Client: The target is a B30.2/SPRY domain-containing protein from Myxinidae.

Target sequence: MHPSSLSLSLSLSHAPLHVLHKGDTSWPHCNDVVPKVCNPCYVSADGGTPNLDPNSAHPRIIISQDLRTATRTRTKQKYPEHPDRFDVYPQVLSSDSFSSGRHYWEVDVSSSSWCRIGVAFNSMGRKGGGNERLLGWNAESWCLQKYYNQYSAWHKDERILLTLPGVPDRFGFLLDCEAGELTCFGDSRVLHVFKGNFMNPVKPALGVYDDVIGSVRFCSF

Starting minibinder: ETLNALLTPQEDPNEFTFTLTFEDADGDEQDVTVELTKQSDGKLKGETEDYDESDYYLYVELDLDTKKINLVLLDEDGSMLIEMNIEIDEIEEV

In silico complex, binder last:
Amino acid sequence: MHPSSLSLSLSLSHAPLHVLHKGDTSWPHCNDVVPKVCNPCYVSADGGTPNLDPNSAHPRIIISQDLRTATRTRTKQKYPEHPDRFDVYPQVLSSDSFSSGRHYWEVDVSSSSWCRIGVAFNSMGRKGGGNERLLGWNAESWCLQKYYNQYSAWHKDERILLTLPGVPDRFGFLLDCEAGELTCFGDSRVLHVFKGNFMNPVKPALGVYDDVIGSVRFCSF
Amino acid sequence: ETLNALLTPQEDPNEFTFTLTFEDADGDEQDVTVELTKQSDGKLKGETEDYDESDYYLYVELDLDTKKINLVLLDEDGSMLIEMNIEIDEIEEV
Repeated sequence: MHPSSLSLSLSLSHAPLHVLHKGDTSWPHCNDVVPKVCNPCYVSADGGTPNLDPNSAHPRIIISQDLRTATRTRTKQKYPEHPDRFDVYPQVLSSDSFSSGRHYWEVDVSSSSWCRIGVAFNSMGRKGGGNERLLGWNAESWCLQKYYNQYSAWHKDERILLTLPGVPDRFGFLLDCEAGELTCFGDSRVLHVFKGNFMNPVKPALGVYDDVIGSVRFCSF
Repeated sequence: ETLNALLTPQEDPNEFTFTLTFEDADGDEQDVTVELTKQSDGKLKGETEDYDESDYYLYVELDLDTKKINLVLLDEDGSMLIEMNIEIDEIEEV
């Protein structure tokens, strides 16, 4: 006796839908207000600009020569094979790895309408699809997602919508490894605090999911 | 908006065909099919095996016991068309 086929109804109200943006290069109007300074805790932390690791970059991500900007393209780059390289999702990790102390960095997202920014364990999977290789979908990664004017905090199965008074173009991250906290700042305010075992080595991480061209940059300060 | 998918058992009781139906950017209906294999925890899991030779990449992890689905659909240019981690609205035997 063979089991019957099943018809499944899936509501898009619980997922990002990007069909409306395919082939559309126009962007929603962003708030013209200049972003506020994001680093109220800078004095007590190692401030620095992380470097992107080109060996981890998906072939549709171009890394700038200064190792600070990740740019989404439709054209696959001819990168050499590498065990650290993402091969399905347009993501890249930093070369920097933190396991002790307090670290602060800032990320400029003004040139992307769809990105994820945060941290991942070095052990995060790289090859193939699935949630183990997608930033914010697993126990090994924590990120803020910017999706046009919507902002949310992602880790494992948690999706926490952030209610923001504006559209921040720049986010700060304070990692306190011993406290197990990653504090996310925007407009001089704490937006969210992630908890994790951050004495286990963790790397800044970027995902750039724009359809045409988008970029995300680690800021100099 | 609601998408429809069809899960069809194969001769092997641990193998299934999963077909997602969606409307593309031109308004045309598209079907994308992937084979799912039953895992040791009872979940059904599969992904497009030959993305370089396919118009789409589809990843599915389906848990019929909890009525939950993880689904990611990419087009041939790597754009993420659908990304969901949801409880299934309705399951109907056909």

All structures and binding effects here are computed, not measured.

The binder's Tyr59 rests against target Gly129 and Gly130, and its Val94 pairs backbones with target Ser5. Does Tyr59Trp/Val94Ile tend to improve or spoil binding?

Consultant: It is predicted to improve it, so this variant becomes the running best. Trp59 touches target Gly130, Asn131 and Trp137, while Ile94 keeps the backbone pairing. The larger ring plausibly helps by reaching the target tryptophan, though neither change is tested alone.

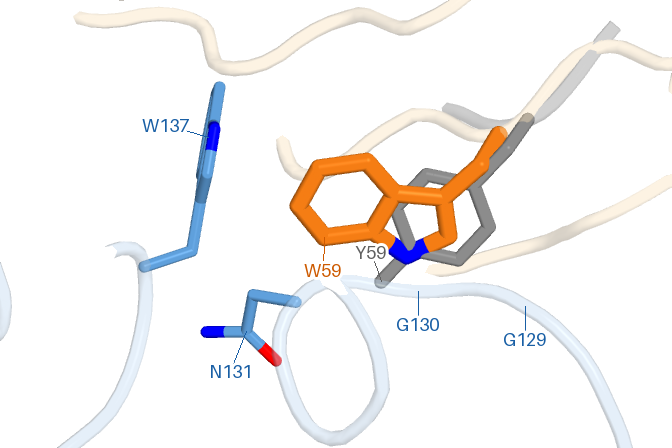
Tyr59Trp beside target Gly130, Asn131 and Trp137, with the old side chain gray, the new one orange and target residues blue. In every panel, a dashed line is a polar contact in that particular model; the text follows the consensus of the predictions, so the two can differ.

Client: Binder Ala5 pairs with target Leu8, and binder Tyr51 has no steady contact. Binder Glu83 forms a salt bridge with target Arg116 and contacts Trp137 and Trp154. How would affinity compare with Ala5Glu/Tyr51Phe/Glu83Gln?

Consultant: Predicted affinity is far lower. The binder shifts, and its first strand loses pairing with the target. Glu5 and Phe51 make no lasting contact, and Gln83 keeps a hydrogen bond to target Arg116 without the charge attraction. Either the lost pairing or the lost charge could matter.

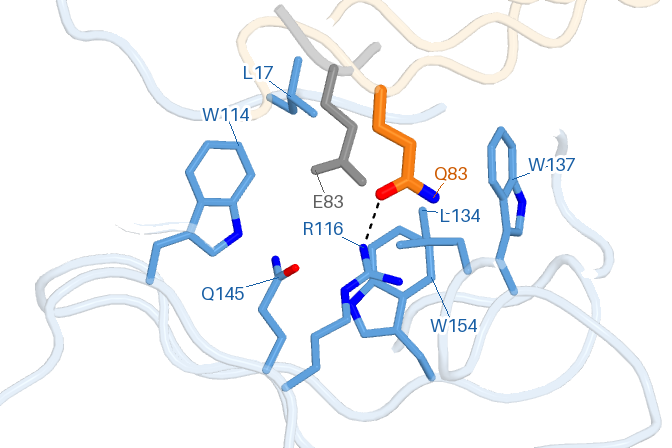
Glu83Gln among target Arg116, Leu134, Trp137 and Trp154.

Client: Binder Leu7 pairs with target Leu6, while binder Tyr57 lies against target Val88 and Gly129 and hydrogen-bonds to the Gly130 backbone. Does Leu7Trp/Tyr57Glu make the binder less sticky?

Consultant: Yes, far less sticky in the prediction. No reliable bound arrangement emerges, so there are no new contacts to interpret. Crowding the paired strand and replacing an aromatic ring with a charge are both possible causes.

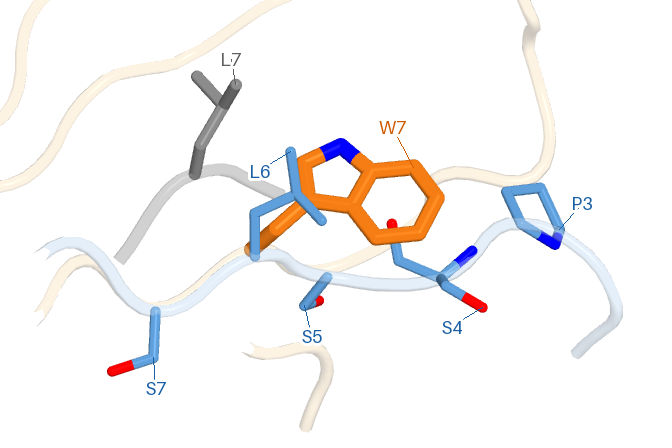
Leu7Trp laid onto the earlier design's pose, beside target Pro3 through Ser7.

Client: Binder Glu1 pairs with target Leu12, and the backbone of binder Gly78 hydrogen-bonds to target Arg72. Does Glu1Gln/Gly78Trp reduce binding?

Consultant: Yes, computed binding falls sharply. Both backbone bonds survive, and Trp78 reaches target His58, Arg60 and Val88. However, binder Asp77 and Ser79 lose hydrogen bonds to target Arg60 and Asp211, respectively, suggesting that the bulky ring disturbs this loop.

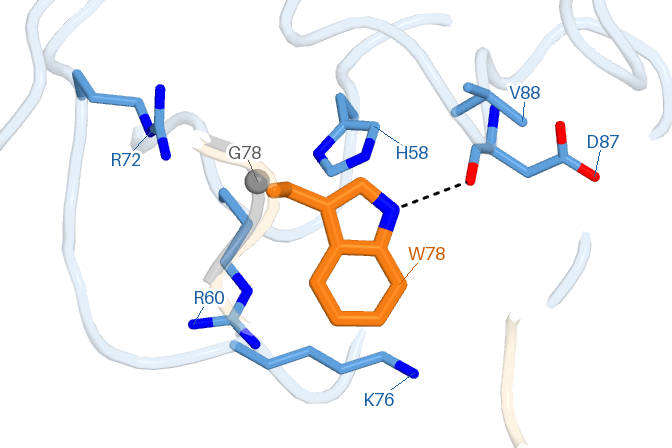
Gly78Trp near target His58, Arg60, Arg72 and Val88.

Client: Binder Met80 sits against target Trp114 and Tyr209, and binder Ile94 pairs with target Ser5. Does Met80Leu/Ile94Val improve or spoil binding?

Consultant: It is predicted to spoil it badly. Val94 keeps the pairing, but Leu80 touches only target Trp114, and binder Trp59 loses target Trp137. Methionine's long, flexible chain may span two aromatic rings better than branched leucine, although the reversal at 94 could contribute.

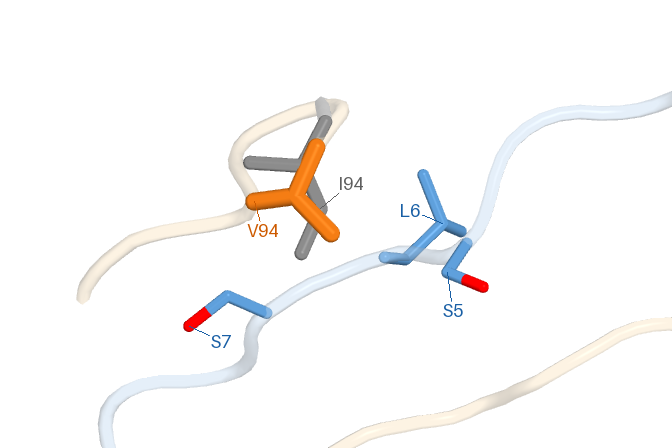
Ile94Val beside target Ser5, Leu6 and Ser7.

Client: Binder Pro9 touches target Pro3 and Ser4, and binder Ser79 hydrogen-bonds to target Arg72 and Asp211. Imagine the running best with only Pro9Glu/Ser79Thr added. How would affinity compare?

Consultant: Modelled affinity is roughly unchanged, and the running best stays. Glu9 pairs backbones with target Ser4, and Thr79 keeps both hydrogen bonds, presumably because threonine also carries a hydroxyl.

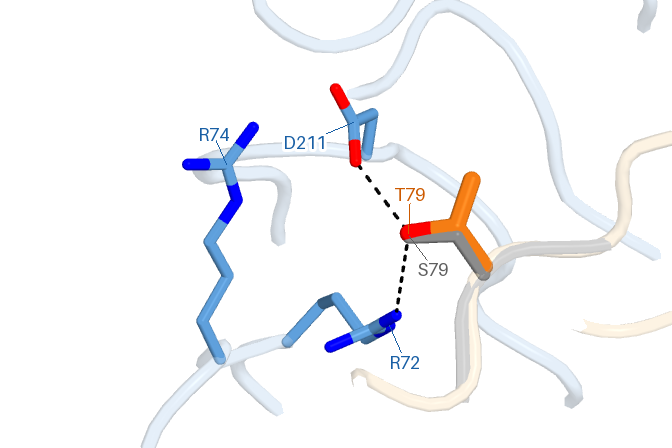
Ser79Thr near target Arg72, Arg74 and Asp211.

Client: Binder Asp52 forms a salt bridge with target Lys76, and binder Ile91 nestles against target Leu6 and Leu8. Is the Asp52Arg/Ile91Val variant less sticky?

Consultant: Yes, it is expected to be less sticky. Val91 still touches both leucines, but Arg52 finds no stable partner. Putting a positive charge near the target lysine is the likelier cost, though valine also offers less nonpolar surface.

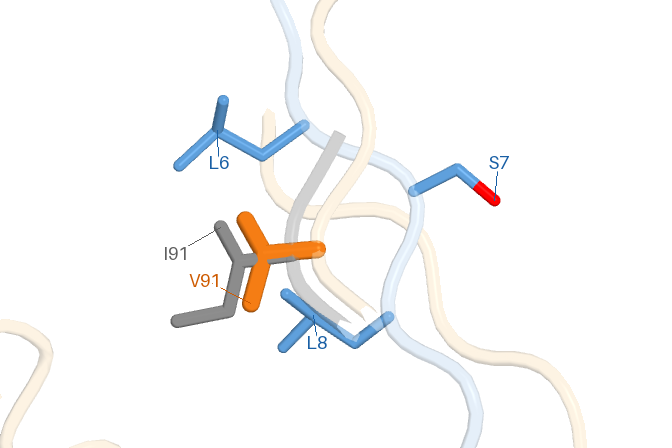
Ile91Val beside target Leu6, Ser7 and Leu8.

Client: Binder Ser79 bonds to target Arg72 and Asp211, and binder Ile94 leans on target Ser5. Does Ser79His/Ile94Thr reduce binding?

Consultant: Yes, it reduces predicted binding. His79 touches target Asp211 without either hydrogen bond. Thr94 stays paired with target Ser5 but exchanges packing for a hydrogen bond. Extra bulk in the loop or a more polar strand end could be responsible.

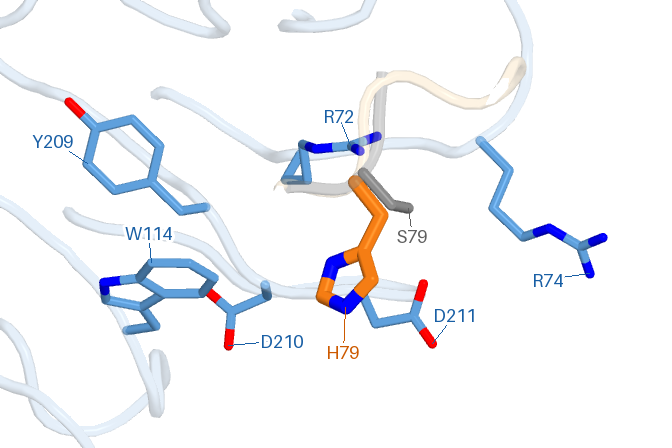
Ser79His near target Arg72, Tyr209 and Asp211.

Client: Take that same binder serine together with binder Glu83, the partner of target Arg116. Does Ser79Ala/Glu83Phe tend to improve or spoil binding?

Consultant: It spoils computed binding severely. Ala79 touches target Asp211 but loses its hydrogen bonds. Phe83 lies against target Leu17, Arg116, Leu134, Trp137 and Trp154, yet this added packing apparently cannot replace the polar interactions the two changes remove.

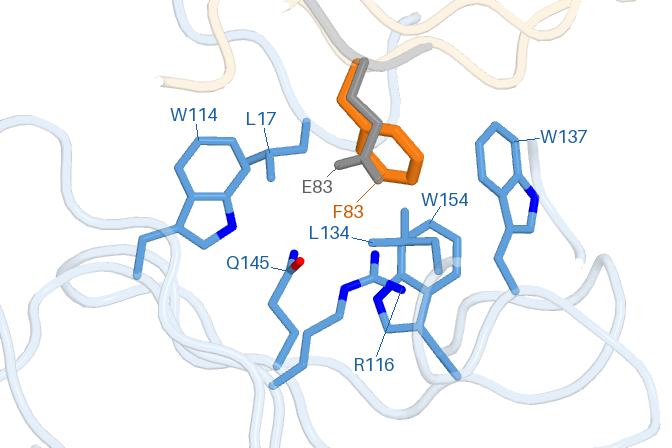
Glu83Phe among target Leu17, Arg116, Trp137 and Trp154.

Client: Binder Glu92 pairs backbones with target Ser7, and binder Ser79 bonds as before. How would affinity compare with Ser79Ala/Glu92Arg?

Consultant: Predicted affinity is comparable, and neither change is kept. Arg92 preserves the pairing, while Ala79 again simply touches target Asp211. The serine hydroxyl therefore looks dispensable, which points to Glu83Phe as the main problem in the previous variant.

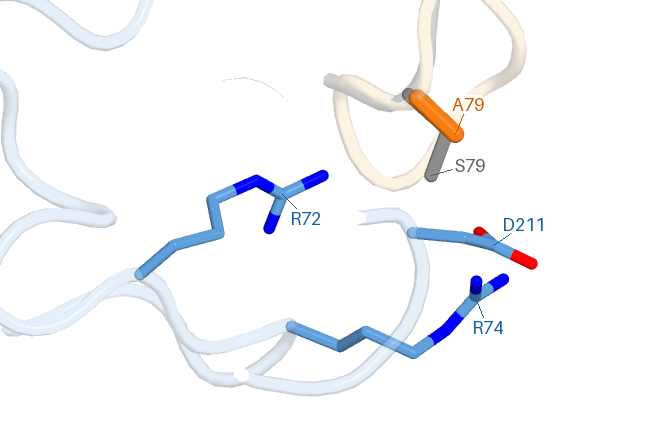
Ser79Ala near target Arg72, Arg74 and Asp211.

Client: Binder Leu3 pairs with target Leu10, and binder Trp59 reaches target Trp137. Binder Asp89 pairs with target Ser9 and touches Ser11. Does Leu3Ile/Trp59Tyr/Asp89Ala make the binder less sticky?

Consultant: Yes, less sticky as modelled. Ile3 keeps its contacts, but Tyr59 loses target Asn131 and Trp137, and Ala89 loses target Ser11. This fits a preference for the larger ring at 59 without isolating it.

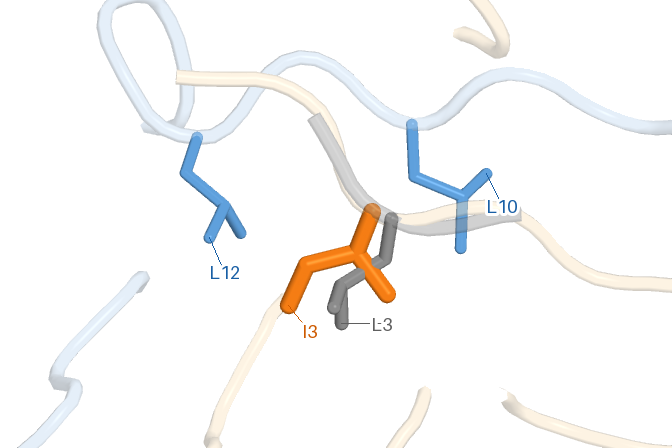
Leu3Ile beside target Leu10 and Leu12.

Client: Binder Leu64 touches target Leu6, and binder Glu83 bridges to target Arg116. Does Leu64Ile/Glu83Tyr reduce binding?

Consultant: Yes, binding is predicted to weaken. Ile64 only grazes target Leu6 and Leu8. Tyr83 meets target Trp114 and Trp154 and hydrogen-bonds to Gln145, but the salt bridge is gone. Lost charge pairing and looser packing at 64 may both count.

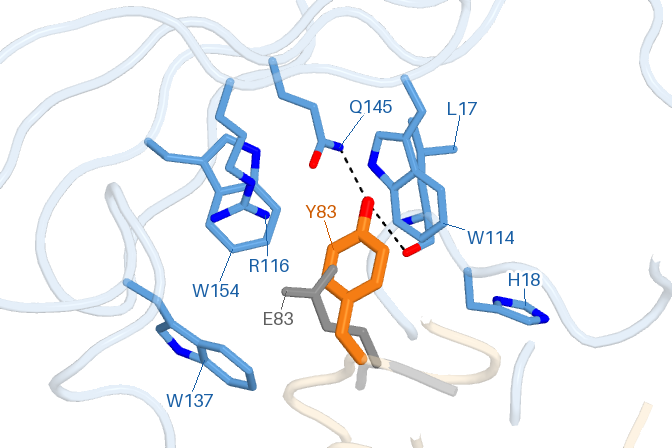
Glu83Tyr among target Trp114, Arg116, Gln145 and Trp154.

Client: Binder Val72 just brushes target Tyr89 and Leu134, while binder Glu83 contacts target Arg116, Trp137 and Trp154. Does Val72Phe/Glu83Asp improve or spoil binding?

Consultant: It is expected to spoil it greatly. The shorter Asp83 keeps the salt bridge but loses target Trp154. Phe72 presses against target Gly130, Asn131, Leu134 and Trp137, while binder Trp59 loses that tryptophan, so the two binder rings may compete for space.

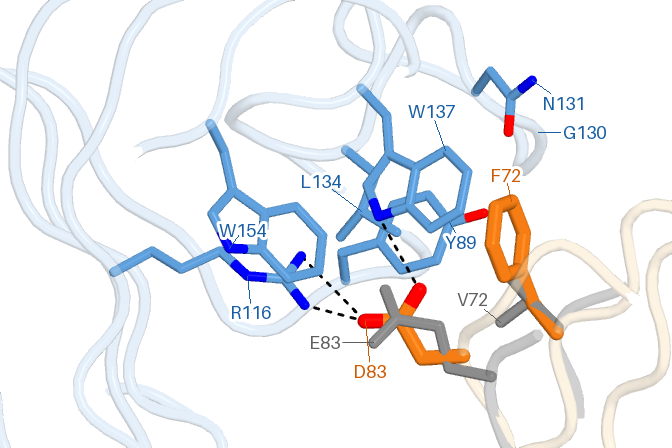
Val72Phe/Glu83Asp near target Arg116, Asn131, Trp137 and Trp154.

Client: Binder Gly78 bonds through its backbone to target Arg72, and binder Asn85 rests on target Trp137. How would a version with Gly78Ala/Asn85Glu compare?

Consultant: It has higher predicted affinity and becomes the running best. Both contacts persist, and Glu85 adds a salt bridge to target Arg159. Binder Asp77 gains one to target Arg60, though binder Glu83 loses its hydrogen bond to target Trp137. Better charge pairing is a plausible reason, with alanine apparently small enough for the loop.

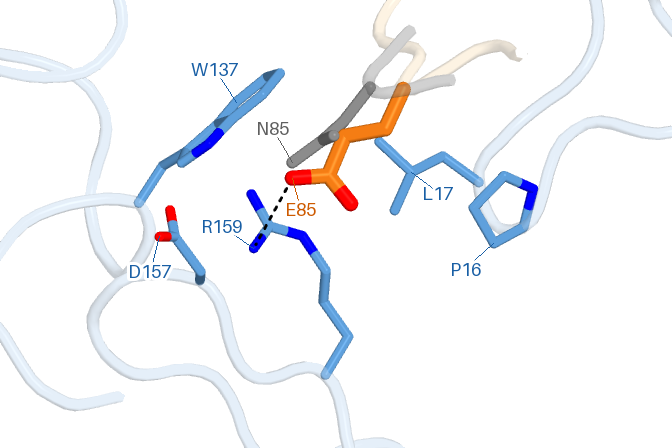
Asn85Glu near target Trp137 and Arg159.

Client: Binder Tyr57 contacts target Val88, Gly129 and Gly130, and binder Leu64 touches target Leu6. With Tyr57Arg/Leu64Phe, does the binder become less sticky?

Consultant: Yes, much less sticky by prediction. Arg57 retains only target Val88, and Phe64 still touches target Leu6. Elsewhere, binder Asp52 loses its salt bridge, and binder Leu62 and Ile88 lose target Leu8. The new positive charge or the bulkier ring may unsettle those contacts.

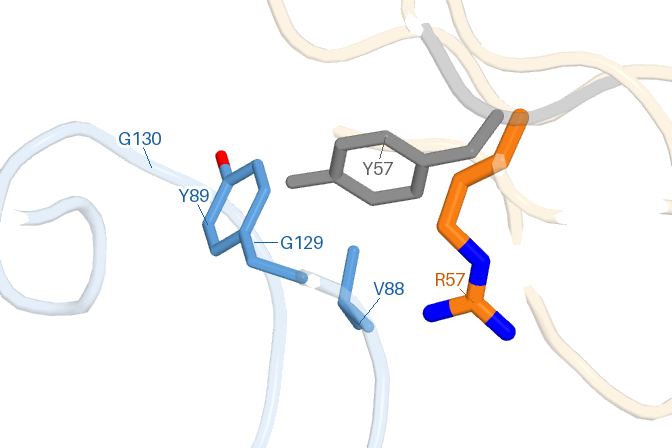
Tyr57Arg near target Val88, Gly129 and Gly130.

Client: Binder Thr8 grazes target Ser5, binder Tyr57 sits as just described, and binder Ile86 touches target Leu10. Does Thr8Ile/Tyr57His/Ile86Asp reduce binding?

Consultant: No, it increases computed binding, and this variant becomes the running best. Ile8 still grazes target Ser5, His57 keeps only target Val88, and Asp86 skims target Ser11 and Ser13. Binder Glu47 gains packing against target Gly129, and binder Asp89 a hydrogen bond to target Ser11, but the contacts do not clearly explain the gain. Tyrosine's glycine contacts, at least, seem nonessential.

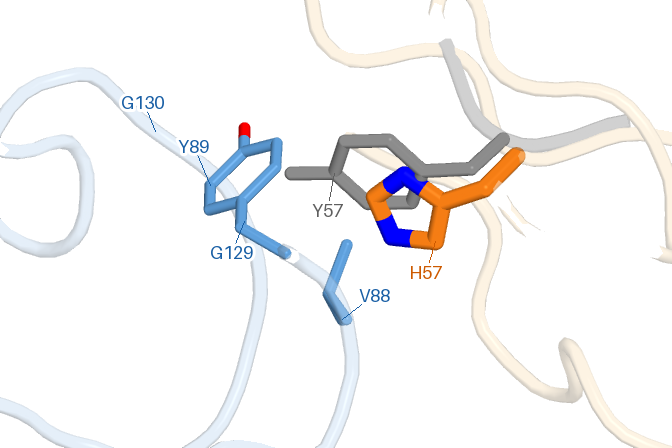
Tyr57His near target Val88, Gly129 and Gly130.

Client: Binder Ile8 brushes target Ser5, binder Glu83 bridges to target Arg116, and binder Glu90 pairs with target Ser9. Does Ile8Val/Glu83Leu/Glu90Gln improve or spoil binding?

Consultant: It is predicted to spoil it. Val8 and Gln90 keep their predecessors' contacts. Leu83 settles among target Trp114, Leu134, Trp137 and Trp154 but cannot form the salt bridge, which is the likeliest cause.

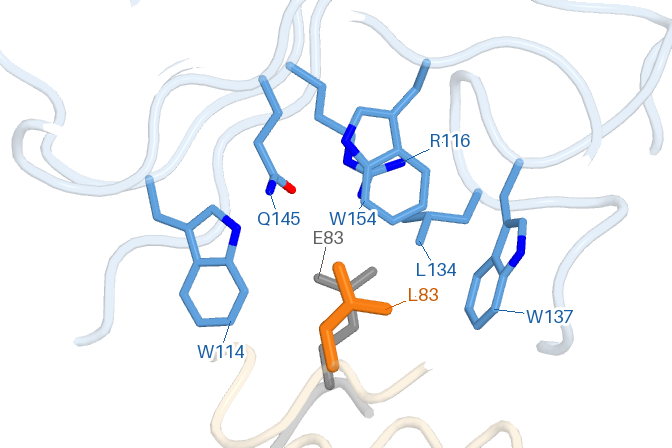
Glu83Leu among target Trp114, Arg116, Trp137 and Trp154.

Client: Which design is best overall?

Consultant: The one carrying Thr8Ile/Tyr57His/Tyr59Trp/Gly78Ala/Asn85Glu/Ile86Asp/Val94Ile. It is predicted to bind far better than the start, with a confidently modelled interface.

Final sequence: ETLNALLIPQEDPNEFTFTLTFEDADGDEQDVTVELTKQSDGKLKGETEDYDESDYHLWVELDLDTKKINLVLLDEDASMLIEMEDEIDEIEEI

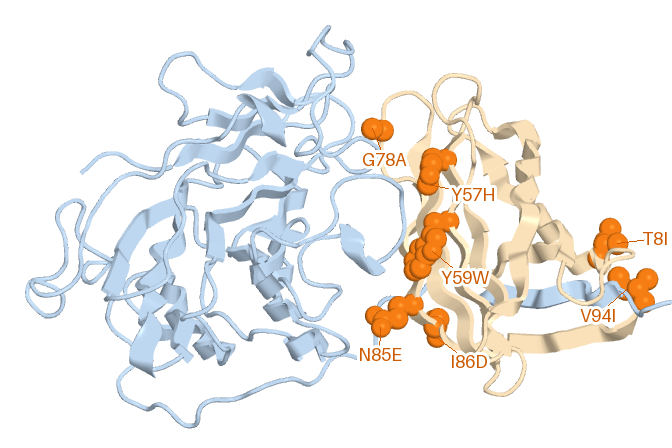
The whole final complex, with the target pale blue, the binder pale orange and side chains that differ from the start as orange spheres.

Client: What does this target want from a binder?

Consultant: The predictions favor first and last binder strands that pair backbones with target Ser5 through Leu12, supported by nonpolar side chains at binder 62, 64, 69, 84, 88 and 91 against that segment's leucines.

On the folded domain, they favor acids facing the target's positive charges: binder Asp52 with target Lys76, Asp77 with target Arg60 and Arg74, Glu85 with target Arg159, and especially Glu83 with target Arg116. Every variant replacing Glu83 fares worse, even with aspartate, though each includes other changes. They also favor binder Trp59 against target Trp137, flexible Met80 against target Trp114 and Tyr209, and histidine or tyrosine at 57 against target Val88. Small residues suit binder 78 and 79.

The predictions argue against bulk at binder 72, 78 or 79, a positive charge at 52, either charge at 57, and anything that disrupts the strand pairing. Extra packing does not appear to pay when it costs a salt bridge or displaces a neighbor.